# Mutating a minibinder against a Streptomyces SH3 domain-containing protein

Target, an SH3 domain-containing protein from Streptomyces: MGMRQMKRKAGAVLVATALLTGVSGFAAASSAQAAEAATCWGTNVTNNSSLETTMKGTYNLKVGVGTVCGNVRSVSTGSTFYVWCGAINPDSGVLWFLGRVKGDPTSKIGYMSSDNLNYVSGTWSYC

Starting binder, a 94-residue helical minibinder: SEQEINRFLWELQGEMREQFRRAFRRLKRRLANPEAKQRAVAEFNRLAQRFRKSAEARLEPFEGEEDYEQRFQQQFQQHFRAFQRRFEAYLRRQ

Predicted complex (target, then binder):
């Protein structure tokens, strides 16, 4: 593993404190409402990434962030998916990407779960 | 190289999600009473912190690359918040 050159940085000023204080978030969300209903999440549309991926299998491109969202189209195994930006579904914790399929004549954009993708190259940023 | 680091961060994101998911399932199976909520939250926080420390140690080969550490911490925080929300929703149903 060629990753031994990184110095442990205490420069992550908020990391330990902010993450460990997440307990207060639990108290604030103690609503009696049945909030477990699946929600189709959205994002702003932006292209701030250079990430290239390929499909692990055949899955649907979605209109939003989550499996509950409607379908744009089916995308076949091995297809290249160009990522524009990423978002984490706040209900499932799954990272999803907004992007487009290489060679799609409709040029439609949509969301794809990162679980469905093989890494090829580049980086991604949040939407 | 930058490509090597980017691939490592991609793999780390996948590991983090899978470990949080496994921890969540384990904690769900162990909850048996109404007093378990605070203990379960504390245990999840401890598991998440152990993953963070382990991941930070694996980032050491990239020292001096401040953008990569910041990218990891942002991803960790977002995944952690998402799993806290799921766990809280589950506890409300109990």
């Amino acid at each position: 593993m060629g990753m031994r050159q990184m110095k442990r940085k205490a420069g992550a000023v908020l990391v330990a404190t902010a993450l460990l204080t997440g307990v207060s978030g639990f108290a604030a969300a103690s609503s009696a409402q049945a909030a477990e209903a699946a929600t189709c999440w959205g994002t702003n549309v932006t292209n701030n990434s250079s990430l290239e991926t390929t499909m692990k299998g055949t899955y649907n491109l979605k209109v939003g962030v989550g499996t509950v969202c409607g379908n744009v189209r089916s995308v076949s195994t091995g297809s290249t998916f160009y990522v524009w930006c990423g978002a984490i579904n706040p209900d499932s914790g799954v990272l999803w990407f907004l992007g487009r399929v290489k060679g799609d004549p409709t040029s439609k954009i949509g969301y794809m779960s990162s679980d469905n993708l093989n890494y090829v190259s580049g980086t991604w940023s949040y939407c | 190289s930058e490509q090597e680091i980017n691939r490592f961060l991609w793999e780390l994101q996948g590991e983090m999600r899978e470990q949080f998911r496994r921890a969540f399932r384990r904690l769900k199976r162990r909850l048996a009473n109404p007093e378990a909520k605070q203990r379960a939250v504390a245990e999840f926080n401890r598991l998440a912190q152990r993953f963070r420390k382990s991941a930070e140690a694996r980032l050491e080969p990239f020292e001096g690359e401040e953008d990569y550490e910041q990218r990891f911490q942002q991803q960790f925080q977002q995944h952690f918040r998402a799993f806290q929300r799921r766990f809280e929703a589950y506890l409300r149903r109990q």

The binder initially met the target with helices 1 and 3. On helix 1, W10 lay against the target's L51, F97, L117 and Y119. Helix 3 ran past the target's T123, W124 and Y126, then I88 and the turn around D91.

All structures and binding outcomes here were computer predictions, not measurements. Each trial placed mutations in the incumbent, the best binder so far, and was judged against it.

## Trial 1: R81Q and A89R

With R81Q and A89R, the binder was predicted to hold the target more firmly, and it became the incumbent. Both positions lay on helix 3, and 81 made no lasting contact in either form. Where alanine had reached nothing, R89 formed a salt bridge with the target's D91 and a hydrogen bond to its P90 backbone. A long, positive side chain suits that acidic turn, although the paired mutation and a shifted pose left the credit uncertain.

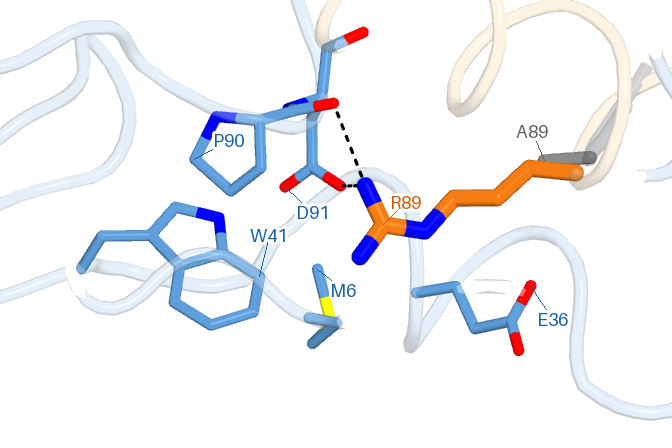
A89R near the target's P90 and D91, with the old side chain gray, the new one orange and target residues blue. Throughout, dashed lines are the polar contacts of just the one model drawn; the text goes by what most predictions agree on, which may be fewer bonds.

## Trial 2: Q3E and Q75M

Note on Q3E and Q75M: predicted binding went up, and both were kept. On helix 1, Q3 had hydrogen-bonded to the target's V120 backbone; E3 bonded to Y119 and the G122 backbone instead, still touching S121. On helix 3, M75 lay against the target's W124 as glutamine had, but offered the ring a more hydrophobic partner. The pose shifted, bringing binder W10 against the target's T53 and W124, and binder Q13 against W124. Better packing around that tryptophan may have explained the gain.

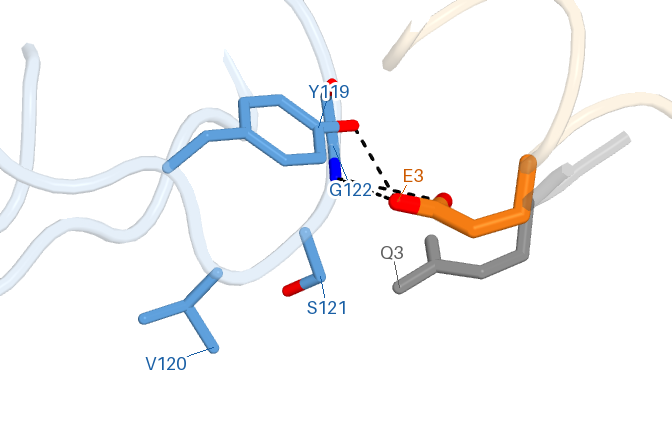
Q3E beside the target's Y119, V120, S121 and G122.

## Trial 3: K28L and R71S

K28L and R71S rendered the binder much less potent in the prediction, and were discarded. K28, on helix 1, had made no steady contact, while R71, on helix 3, had hydrogen-bonded to the target's T123. Serine is probably too short to keep that bond, and leucine replaced a charge with a hydrophobic group. The variant could not be placed reliably on the target, so no new contacts were available to explain the drop.

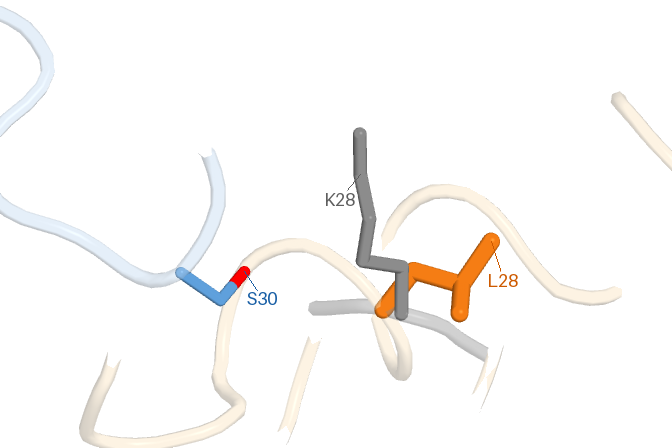
K28L laid onto the incumbent's pose, near the target's S30.

## Trial 4: H79Y and R86E

With H79Y and R86E, both on helix 3, the modelled grip was far weaker, and the incumbent stayed. Y79 touched the target's I88, as histidine had. R86 had lain along the target's P90, D91 and S92 and hydrogen-bonded to the D91 backbone; glutamate lost all of this. It cannot donate that bond and may have been repelled by D91, making it the likelier culprit. As the pose moved, new contacts appeared elsewhere, but binder W10 lost the target's T53 and W124.

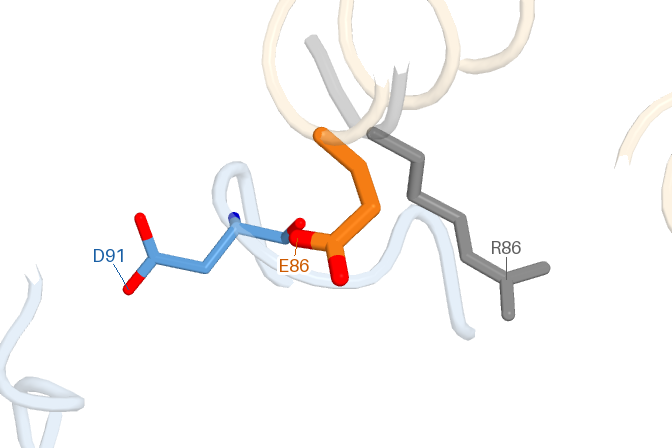
R86E near the target's D91.

## Trial 5: R7M and Y90F

Note on R7M and Y90F: computed binding stayed put, so neither was kept. On helix 1, methionine rested on the target's Y119 just as arginine had, suggesting that the ring needed a side chain's carbon more than its charge. Position 90, on helix 3, made no steady contact with or without its hydroxyl.

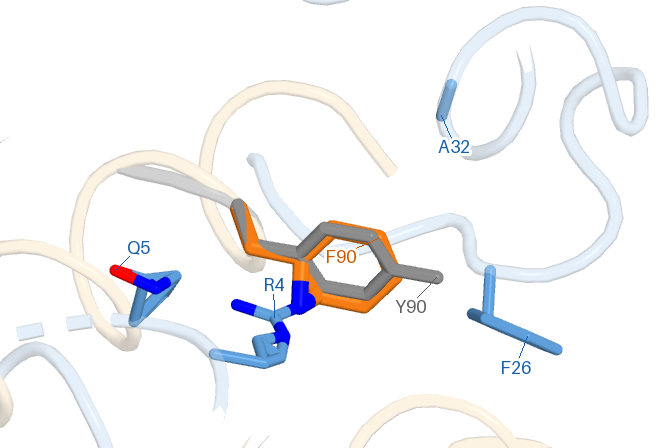
Y90F with the target's R4, Q5, F26 and A32.

## Trial 6: R7L and R71S

R7L and R71S left the binder about equally potent in the model, and were set aside. Leucine also preserved the contact with the target's Y119. S71 lost arginine's hydrogen bond to the target's T123 at no evident cost. That shifted suspicion for trial 3 toward K28L, or toward its combination with R71S.

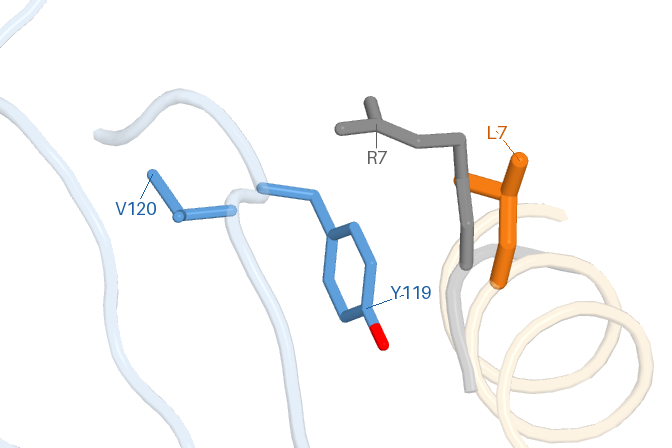
R7L beside the target's Y119 and V120.

## Trial 7: E3Q and R21F

With E3Q and R21F, both on helix 1, the binder was expected to hold about as firmly, and the incumbent remained. Q3 only grazed the target's Y119 and V120, giving up glutamate's hydrogen bonds. Position 21 found no steady partner as arginine or phenylalanine. Since reverting position 3 seemed harmless, Q75M looked the likelier source of the gain in trial 2.

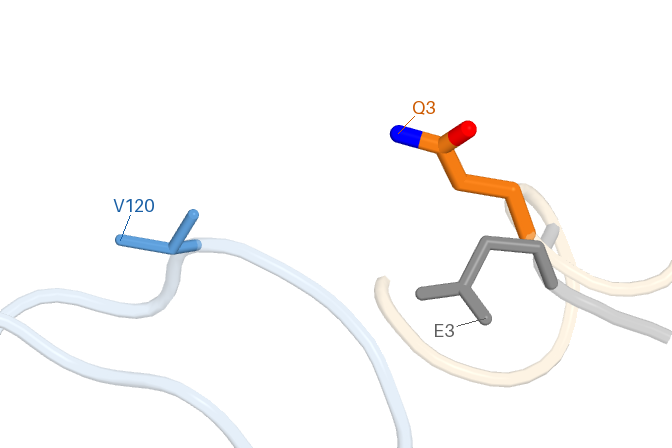
E3Q near the target's V120.

## Trial 8: N6D and K28R

Note on N6D and K28R: predicted binding held level, and neither was adopted. On helix 1, aspartate, nearly the same shape as asparagine, kept the contacts with the target's G122 and T123. Binder R7 gained a backbone hydrogen bond with the target's Y119, without apparent benefit. R28 stayed clear of the target and, unlike leucine, preserved lysine's charge.

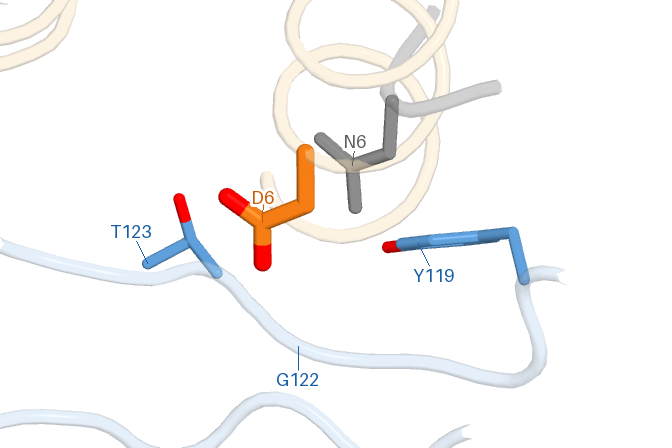
N6D beside the target's Y119, G122 and T123.

## Trial 9: E3K and Q78W

E3K and Q78W left the binder's modelled potency about the same, and were dropped. K3 merely brushed the target's Y119, again suggesting that glutamate's bonds were dispensable. On helix 3, W78 lay against the target's Y126, as glutamine had. The large ring found no additional partner, though a gain offsetting a loss could not be excluded.

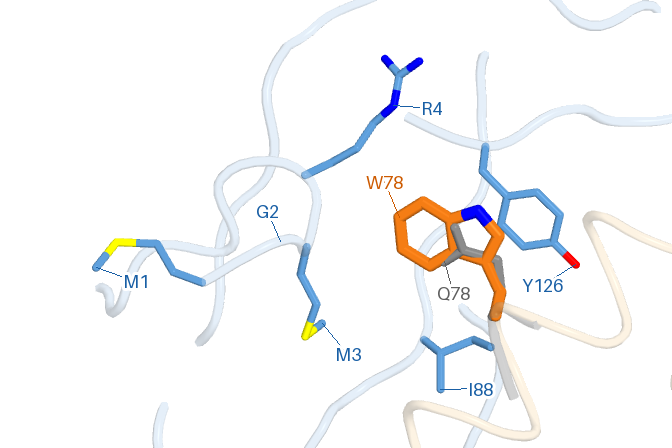
Q78W with the target's Y126, I88 and residues M1 to R4.

## Trial 10: K28V and R89Q

With K28V and R89Q, the binder was predicted to hold far less firmly, and the incumbent stood. Q89 lost arginine's links to the target's P90 and D91. The binder took a different pose, in which V28, at a previously uninvolved position, grazed the target's P90. The lost salt bridge was one possible cause, but a hydrophobic residue at 28 had again accompanied a large drop.

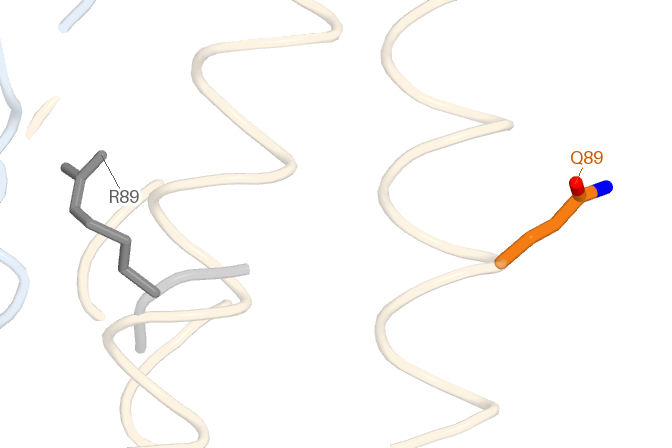
R89Q, with no target residue close enough to be drawn.

## Trial 11: R89L and Q94R

Note on R89L and Q94R: computed binding barely moved, and neither was retained. L89 also gave up the hydrogen bond and salt bridge to the target's P90 and D91, while position 94, at the binder's tail, remained out of contact. The salt bridge therefore appeared inessential here, pointing to K28V as the likelier problem in trial 10.

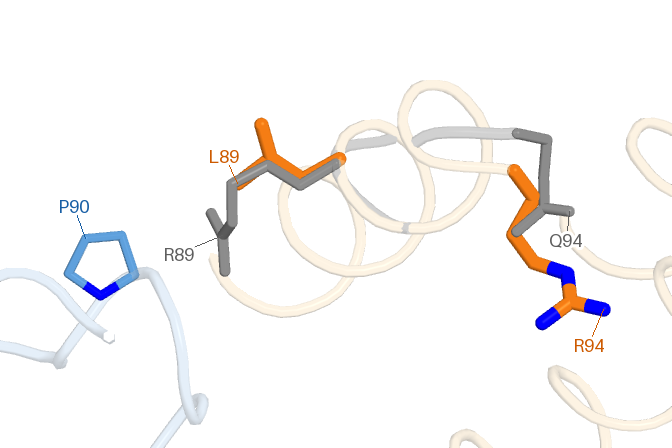
R89L and Q94R, with the target's P90.

## Trial 12: R17H and Q74E

R17H and Q74E rendered the binder more potent in the prediction, giving a new incumbent. On helix 1, R17 had touched the target's G93 and V94 and formed a salt bridge with D115. The shorter histidine kept V94 and traded the salt bridge for a hydrogen bond to the G93 backbone. On helix 3, E74 lay against the target's Y126, as glutamine had. Histidine may have fitted the turn well, but the pose shifted and neither mutation was isolated.

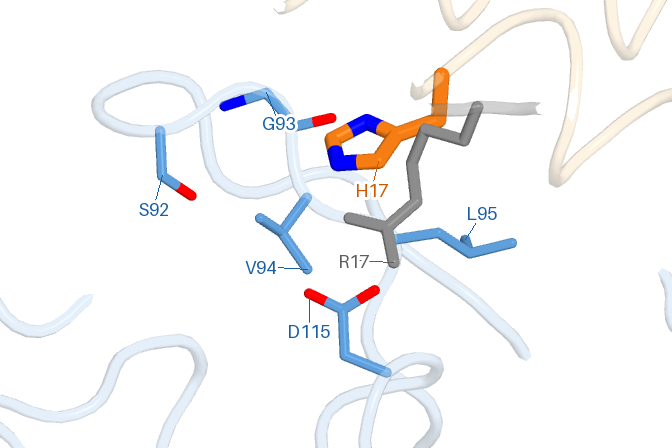
R17H among the target's G93, V94, L95 and D115.

## Trial 13: E56R and Q73E

With E56R and Q73E, the expected hold was essentially unchanged, so both were left behind. The charge reversal at 56, on helix 2, lay away from the target. On helix 3, previously uninvolved position 73 now touched the target's M1, as did binder E74. Chain ends are often mobile, which may explain why this added nothing.

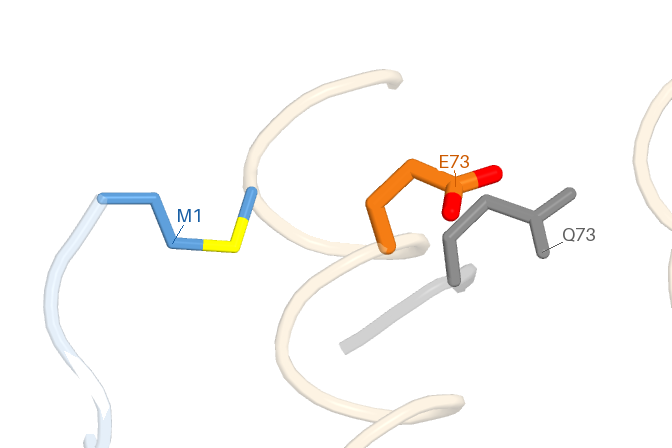
Q73E beside the target's M1.

## Trial 14: Q13E, H17R and R21E

Note on Q13E, H17R and R21E, all on helix 1: predicted binding stayed level, and the incumbent was retained. E13 kept glutamine's contacts with the target's L95 and W124, while E21 barely reached its S92. R17 exchanged histidine's backbone bond for a hydrogen bond to the target's S114 and the salt bridge with D115. Either residue thus seemed workable at 17.

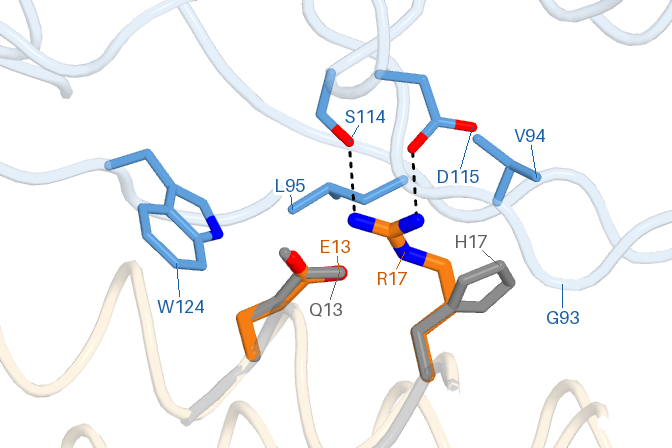
H17R and Q13E with the target's V94, L95, S114, D115 and W124.

## Trial 15: Q38E and Q73E

Q38E and Q73E left the binder about as potent in the model, and were not kept. Neither position 38, on helix 2, nor 73 made steady contact before or after, so the added charges had no partners. E73's earlier contact with the target's M1 did not recur.

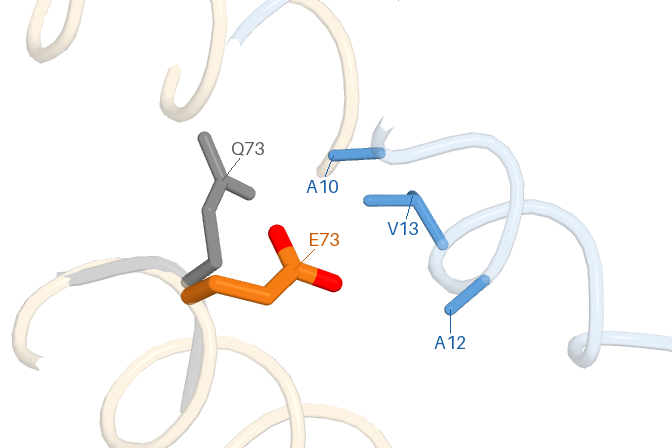
Q73E with the target's A10, A12 and V13.

## Trial 16: G14R and Q73E

With G14R and Q73E, the binder was computed to hold about as firmly, and the incumbent continued. On helix 1, where glycine had touched nothing, R14 hydrogen-bonded to the target's S114 and formed a salt bridge with D115. E73 again lacked a partner. The new bonds may only have repaid the cost of stripping water from charged groups.

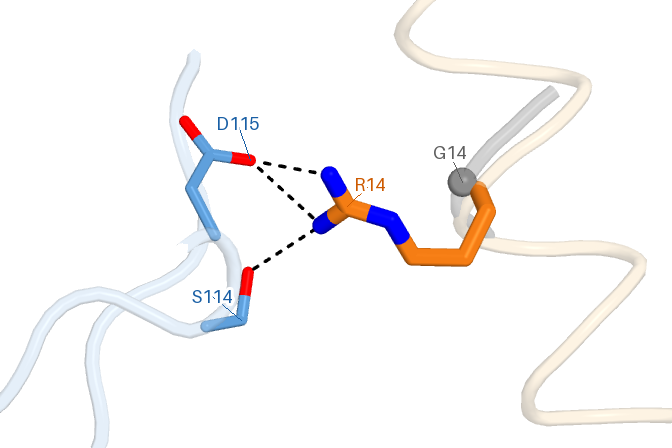
G14R beside the target's S114 and D115.

## Trial 17: E74Q and E88V

Note on E74Q and E88V, both on helix 3: modelled binding stayed put, and neither went forward. Q74 rested on the target's Y126 like glutamate, and position 88 remained out of contact. Charge at 74 seemed unimportant. Each mutation from trial 12 had now been reverted, alongside other changes, without clear loss, leaving that gain unexplained.

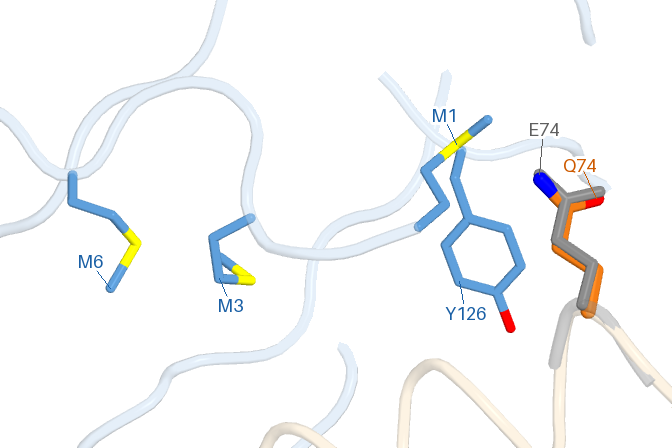
E74Q with the target's Y126, M1, M3 and M6.

## Trial 18: R21Q, K37L and A82V

R21Q, K37L and A82V rendered the binder more potent in the prediction, and all were kept. Q21 hydrogen-bonded to the target's S92 backbone, where arginine had made no steady contact. On helix 2, L37 lost lysine's faint touch on the target's F26. On helix 3, A82 had reached only the target's I88, whereas valine's extra methyl groups reached P90 too. Both new contacts plausibly helped secure this turn, though their shares were unknown.

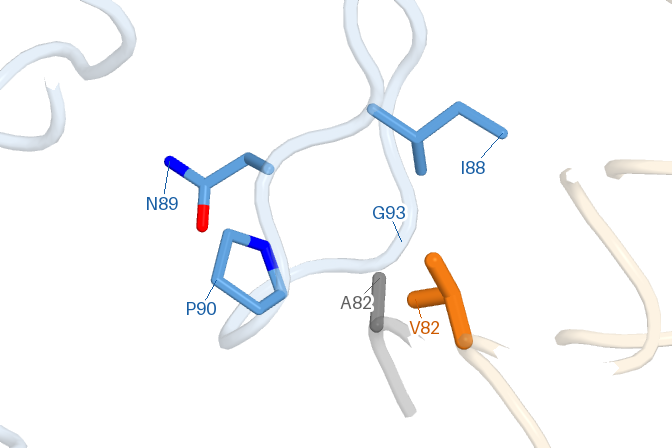
A82V beside the target's I88, N89, P90 and G93.

## What the predictions favored

The best design came from trial 18 and carried Q3E, R17H, R21Q, K37L, Q74E, Q75M, R81Q, A82V and A89R. Its predicted binding was far better than the starting binder's, with a confidently modelled interface.

Final binder: SEEEINRFLWELQGEMHEQFQRAFRRLKRRLANPEALQRAVAEFNRLAQRFRKSAEARLEPFEGEEDYEQRFQEMFQQHFQVFQRRFERYLRRQ

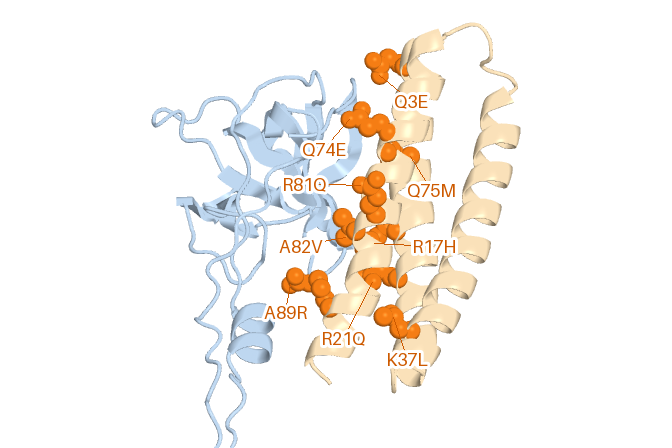
The final complex, with the target pale blue, the binder pale orange and side chains that differ from the start as orange spheres.

The predictions favored hydrophobic packing flanked by backbone hydrogen bonds. Binder W10, never mutated, carried the broadest contact, against the target's L51, T53, F97, L117, Y119 and W124. Favored designs placed methionine at 75 against the target's W124, and valine at 82 against its I88 and P90. The target's turn from D91 to G93 suited hydrogen-bond donors: binder R86, Q21 and H17, although arginine also served at 17.

Binder positions 3, 7, 74 and 78, facing the target's Y119 and Y126, tolerated several side chains. Salt bridges were less dependable guides: the one from R89 arrived with a gain but proved removable, and adding one to the target's D115 brought no predicted benefit.

The predictions argued against glutamate at binder position 86, at least alongside H79Y, and against leucine or valine at 28, where lysine and arginine were tolerated. Those warnings were inferred from paired mutations, and contacts did not explain the sensitivity at 28.